Student: This site on a DUF1844 domain-containing protein from a Planctomycetota bacterium mixes greasy and polar side chains along its helices, with proline-bearing loops alongside. How can a nanobody cover the greasy parts without stranding the polar ones?

The target: MSDTVPPATFLNFLSGLASQALMQFGEIPSPITGERAVNPAYARYTVQLLEVLAQKTAGNRSPEEETYLMAMLTDLRSRLELLPPAERP

The starting nanobody, numbered sequentially rather than by an antibody scheme: QVQLQESGGGLVQAGGSLRLSCAASGRTISPPFVGWYRQAPGKERELVATITFAGDTNYADSVRGRFTIARDNAKNTVYLQMNSLNPEDTAVYYCNAYILDTGESRIGEYWGQGTQVTVSS

Backbone model:
Amino acid sequence: MSDTVPPATFLNFLSGLASQALMQFGEIPSPITGERAVNPAYARYTVQLLEVLAQKTAGNRSPEEETYLMAMLTDLRSRLELLPPAERP
Amino acid sequence: QVQLQESGGGLVQAGGSLRLSCAASGRTISPPFVGWYRQAPGKERELVATITFAGDTNYADSVRGRFTIARDNAKNTVYLQMNSLNPEDTAVYYCNAYILDTGESRIGEYWGQGTQVTVSS
Repeated sequence: MSDTVPPATFLNFLSGLASQALMQFGEIPSPITGERAVNPAYARYTVQLLEVLAQKTAGNRSPEEETYLMAMLTDLRSRLELLPPAERP
Repeated sequence: QVQLQESGGGLVQAGGSLRLSCAASGRTISPPFVGWYRQAPGKERELVATITFAGDTNYADSVRGRFTIARDNAKNTVYLQMNSLNPEDTAVYYCNAYILDTGESRIGEYWGQGTQVTVSS
């Protein structure tokens, strides 16, 4: 039995970014520490990264890819709005 | 609506092996996160093993080296291989996953109903 690398598809790539965002929103534990923590700056970055992908792939997504990406962005944007405002150093 | 289904539980002698499966009905896309939890009688539910989409795994200390979590991409199923089982592994094992529900535009947390694992001495 081995760990499996997911097929290199756009849908699976998006699921990977969702996993990263969920960790940064504190929803799932970090694989490094085993603990949940909210990382607002990285959560914002990951959502911004997904928005860059949406822009760069516009007009080149299958219907399934379109539905998945837009649903994911809708969810993650709503989570982002619940984060505290950015703090100055 | 998405439902998680565990299978593979049962009765096994100490030192034996079992393989649990977790599949999500209604979807074929790999979940961003899957975890296995267990709950023994009179105890709190505890985390056993996790796998992220990237394949990063984490294990409770009590099972490290004996249990392996892995993904089968062809079947879109996550497995928990349990080797060298002992009576303290007796519990109901639950699958937990985060899955995007495109109909509701929401990443939801889902739990299976559980599968009994009983390890006899």

Tutor: Comparing each change with the working design, the best so far, helps answer that. All the structures and binding outcomes here are predicted, not measured.

Student: What does I29A do in CDR1?

Tutor: It is predicted to be tolerated. Alanine still touches target L11 and Y68, so isoleucine's extra bulk seems dispensable. With no gain, the start remains the working design.

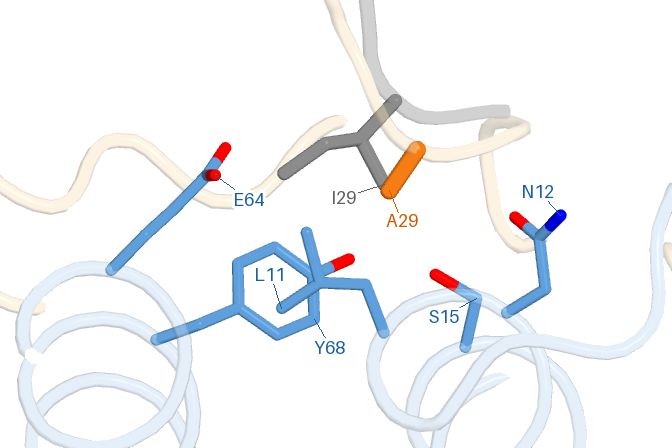
I29A near target L11 and Y68, with the old side chain gray, the new one orange and target residues blue. Dashes in these pictures mark polar contacts in a single prediction; the text follows the consensus of the predictions, so the two can differ.

Student: And F53K, in CDR2?

Tutor: The ranking hardly moves. Phenylalanine lies against target P6, N12, S15 and G16. Lysine keeps N12 and S15 and hydrogen-bonds to N12, which may offset the lost ring. Binder P32 loses its backbone bond to target S19. F53 stays.

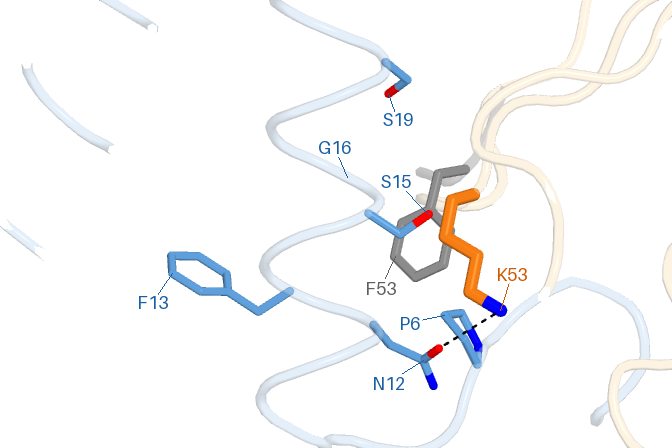
F53K beside target P6, N12, S15 and G16.

Student: What about L100I, in CDR3?

Tutor: That is predicted to be advantageous, and it enters the working design. Isoleucine, which branches nearer the backbone, keeps leucine's contacts with target Y68 and M72 but leaves A71. Binder T102 and S105 also leave A71, while R106 meets target D75. The loop seems to resettle, though these contacts don't clearly explain the gain.

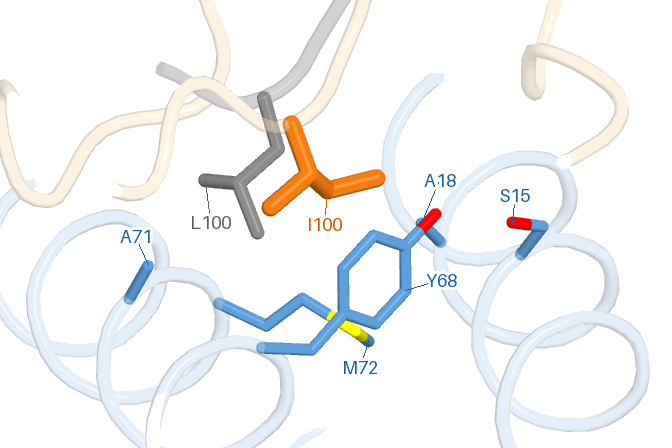
L100I with target Y68, A71 and M72.

Student: How does F53V/R106L fare?

Tutor: The pair is predicted to be harmless, but brings no gain and is dropped. Of the ring's former partners, valine reaches only target S15. In CDR3, leucine touches target D75 as arginine did, suggesting that this contact needs no positive charge. One change could be masking the other, however.

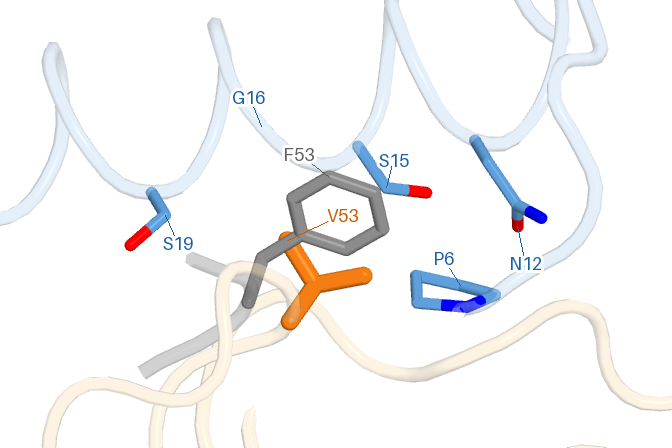
F53V near target P6, N12, S15 and G16.

Student: And I100L/T102L, both in CDR3?

Tutor: It ranks lower and is set aside. L100 regains target A71, binder R106 loses target D75, and L102 touches target T67 and Y68 just as threonine did. The larger residue at 102 finds no new partner, but this round cannot apportion the blame.

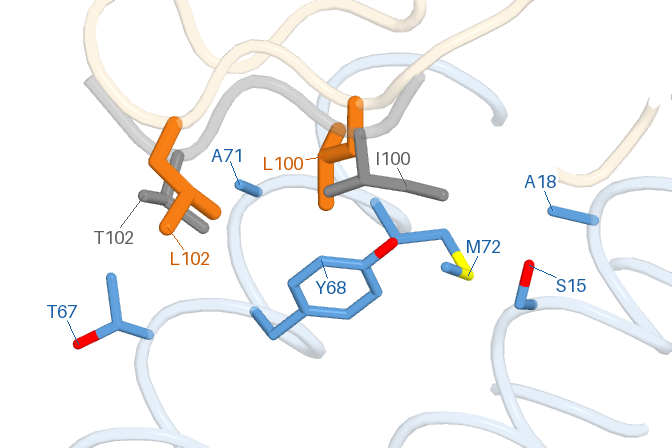
I100L/T102L alongside target T67, Y68, A71 and M72.

Student: What happens with T28D/T50Y?

Tutor: Together they are predicted to be helpful, and both are carried forward. In CDR2, T50 only grazed target P29, whereas tyrosine rests against target P29 and P31 and hydrogen-bonds to the backbone of target S30. Aromatic rings pair well with prolines, and the hydroxyl suits an exposed loop backbone. In CDR1, T28 had no lasting contact, and aspartate just brushes target N12. Tyrosine is the likelier contributor, but neither change is tested alone.

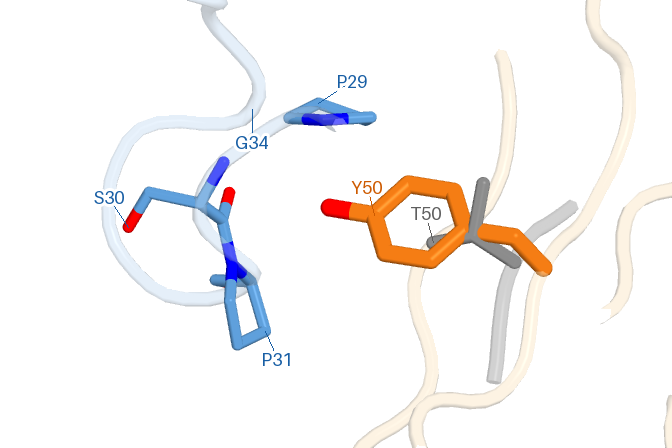
T50Y against target P29, S30 and P31.

Student: What of I107H, in CDR3?

Tutor: It is predicted to be severely damaging, and is discarded. Isoleucine nestles against target L22, D75 and L76, while its backbone hydrogen-bonds to D75 and R79. With histidine, no reliable binding arrangement emerges. A flat, polar ring probably suits the leucines poorly and may displace that backbone.

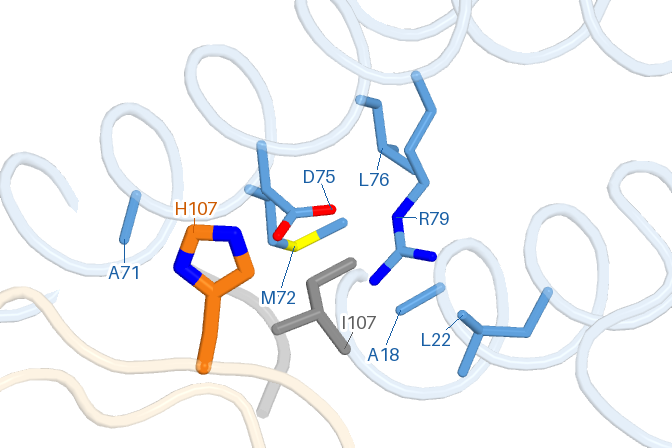
I107H laid onto the earlier design's pose, near target L22, D75, L76 and R79.

Student: And P32L, in CDR1?

Tutor: This ranks far lower, so proline stays. It sits against target A18 and S19, with a backbone hydrogen bond to S19, while the leucine variant cannot be placed with confidence. Plausibly, proline's compact ring both fits close to the helix and holds the loop's shape.

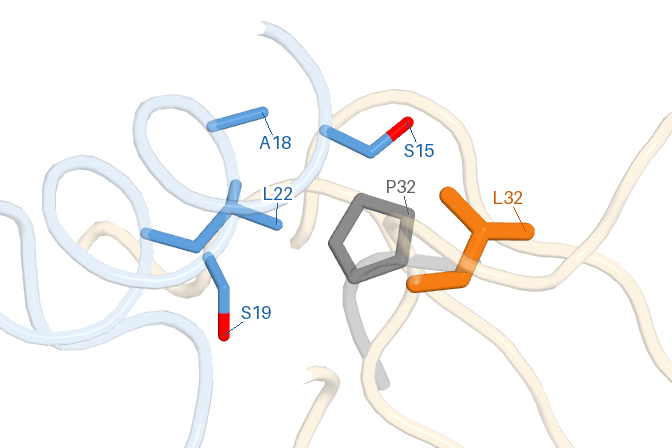
P32L laid onto the earlier design's pose, by target S15, A18, S19 and L22.

Student: What does I100L do by itself?

Tutor: It is predicted to be tolerated, without displacing I100. Leucine keeps target Y68 and M72 and adds A71, while binder R106 loses target D75. Isoleucine's earlier edge evidently depends on context. This also casts suspicion on T102L in the I100L/T102L round, although the background has since changed.

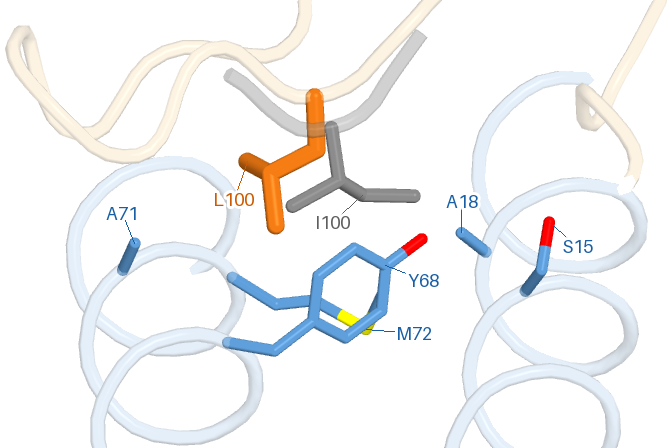
I100L beside target Y68, A71 and M72.

Student: How about D56N/S105F?

Tutor: It ranks about level and is not kept. In CDR2, asparagine touches target P31 as aspartate did. In CDR3, serine only skimmed target A71, T74 and D75, whereas phenylalanine lies against M70, A71 and T74. Framework hydrogen bonds to target D3 and T4 also reshuffle. Covering more surface does not necessarily improve the prediction.

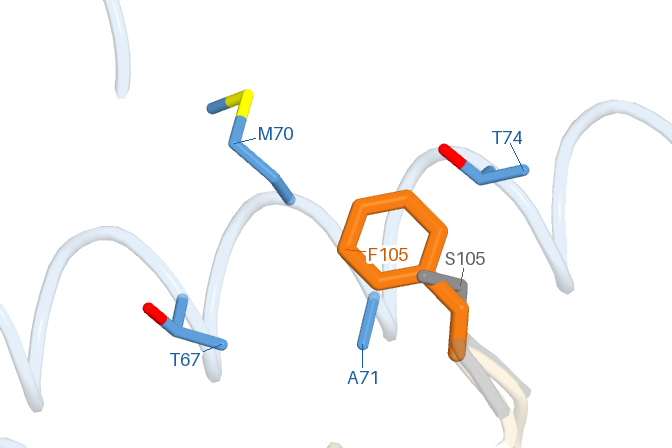
S105F near target M70, A71 and T74.

Student: And T102A?

Tutor: It ranks higher and joins the working design. Alanine retains threonine's contacts with target T67 and Y68. Meanwhile binder I100 trades target M72 for L14 and S15, and binder P32 also gains S15. A smaller side chain may let CDR3 settle differently, which would fit the poorer result of the pair containing T102L.

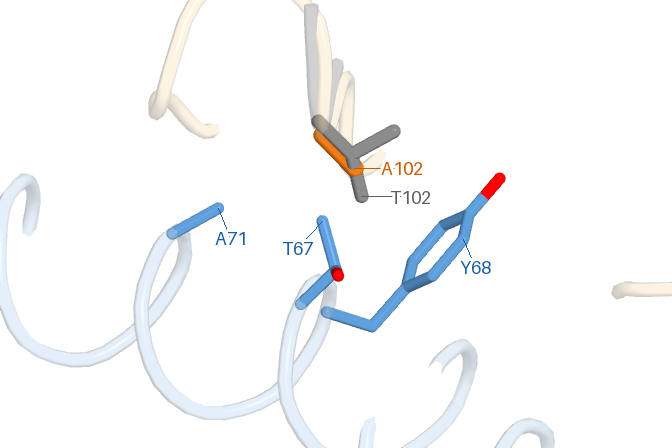
T102A next to target T67, Y68 and A71.

Student: What comes of P31N in the binder's CDR1?

Tutor: It is predicted to be very harmful, and is rejected. The proline only glances off target S15, and asparagine has no persistent partner. Yet binder R27 loses its salt bridge to target E64, and binder I29 leaves target L11 and Y68. I infer that this proline shapes the loop so its neighbours can reach the target.

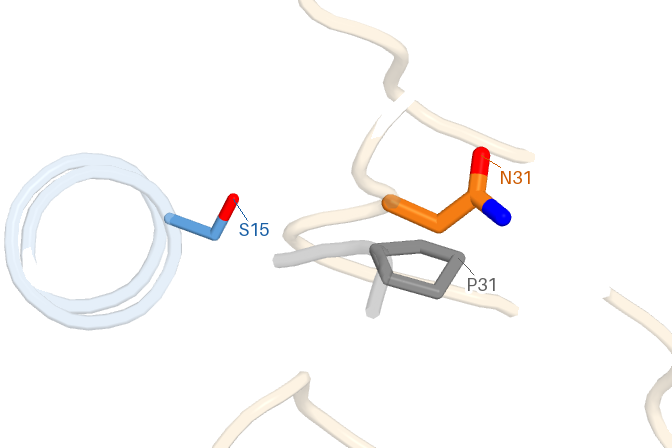
Binder P31N near target S15.

Student: And P32L/I100L together?

Tutor: The pair ranks much lower and is dropped. In the working design, P32 touches target S15, A18 and S19, and I100 touches L14, S15, A18 and Y68. The variant yields no trustworthy complex. P32L is the probable cause, since it did the same alone, whereas I100L was tolerated.

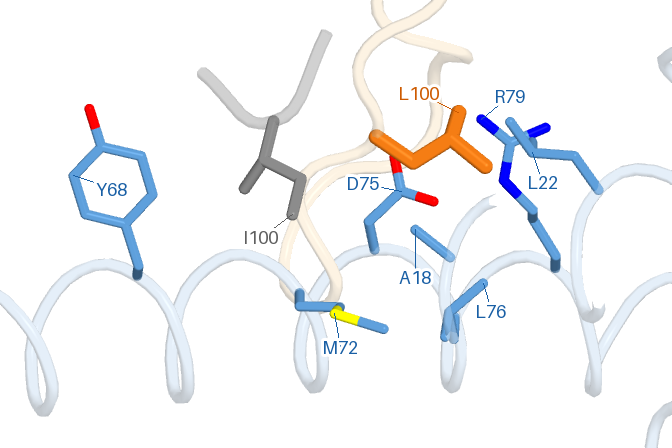
I100L laid onto the earlier design's pose, with target A18, L22, Y68 and M72.

Student: What about I100L alone, now that A102 is present?

Tutor: It is predicted to be harmless, and I100 stays. Leucine keeps target L14, S15 and Y68 but gives up A18, which binder I107 picks up. Either branched hydrophobic residue seems to serve here, strengthening the case against P32L.

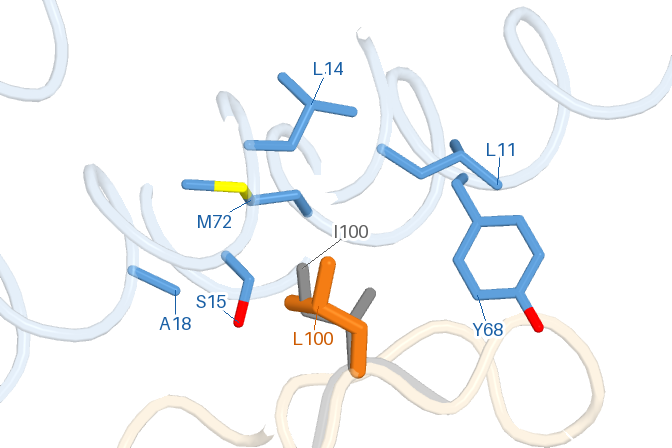
I100L among target L14, S15, A18 and Y68.

Student: What does P32N do?

Tutor: It is predicted to be damaging, though less so than leucine, and proline is retained. Asparagine keeps the backbone bond to target S19, adds hydrogen bonds to S19 and the S15 backbone, and touches L22 rather than A18. But binder S30 loses target P6 and N12, and the salt bridge from binder R27 goes. New local bonds apparently cannot replace proline's hold on the loop.

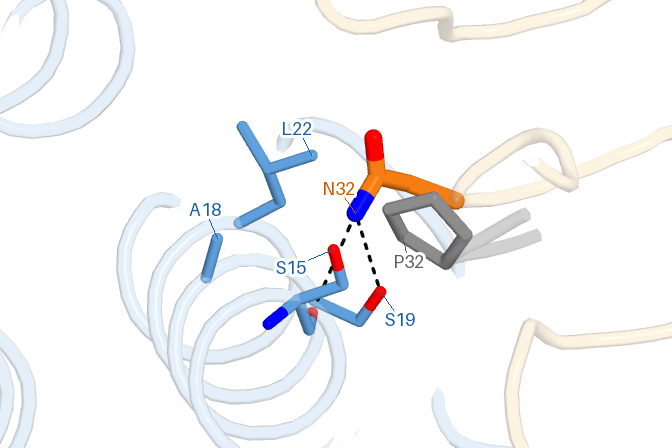
P32N with target S15, A18, S19 and L22.

Student: And F53L?

Tutor: It ranks lower, so F53 remains. Leucine touches the same target residues, P6, N12, S15 and G16. Elsewhere, binder R27 loses target E64, binder S30 loses target P6, and binder T52 loses target M23. Because lysine, and valine in a pair, were tolerated in earlier backgrounds, an aromatic ring cannot be called essential. The local contacts leave this drop unexplained.

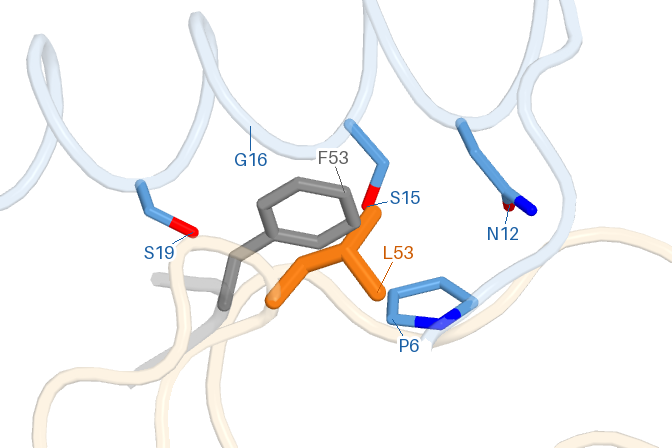
F53L against target P6, N12, S15 and G16.

Student: Which design comes out best overall?

Tutor: The one carrying T28D/T50Y/L100I/T102A, which ranks far above the start and has a confidently predicted interface.

Its sequence: QVQLQESGGGLVQAGGSLRLSCAASGRDISPPFVGWYRQAPGKERELVAYITFAGDTNYADSVRGRFTIARDNAKNTVYLQMNSLNPEDTAVYYCNAYIIDAGESRIGEYWGQGTQVTVSS

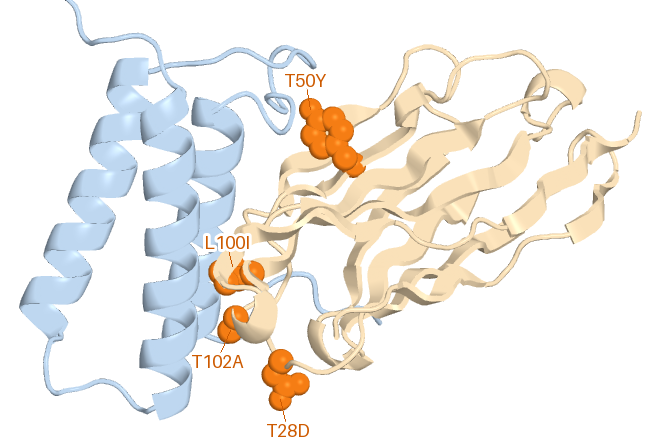
The whole final complex, with the target pale blue, the binder pale orange and side chains that differ from the start as orange spheres.

Student: So what does this target want from a binder?

Tutor: The predictions favor prolines at binder 31 and 32, apparently presenting CDR1 to the helix bearing target S15 and S19. In CDR3 they favor isoleucine at 107, against target L22 and L76 with its backbone bonded to D75 and R79, isoleucine or leucine at 100 near target Y68, and a small residue at 102. Tyrosine at binder 50 suits the target's P29 to P31 loop, though its gain came together with T28D. Phenylalanine is the safe choice at 53.

Binder F33 and Y98 also meet that target loop around I28, and framework R71 and N73 bond to the target's N-terminal backbone, but none of these is varied. Binder 29, 56, 105 and 106 appear more forgiving, the last three on evidence from pairs only.

The predictions argue against replacing either CDR1 proline, histidine at 107, leucine at 53 and probably bulk at 102. They favor preserving how the loops sit over adding contacts for their own sake.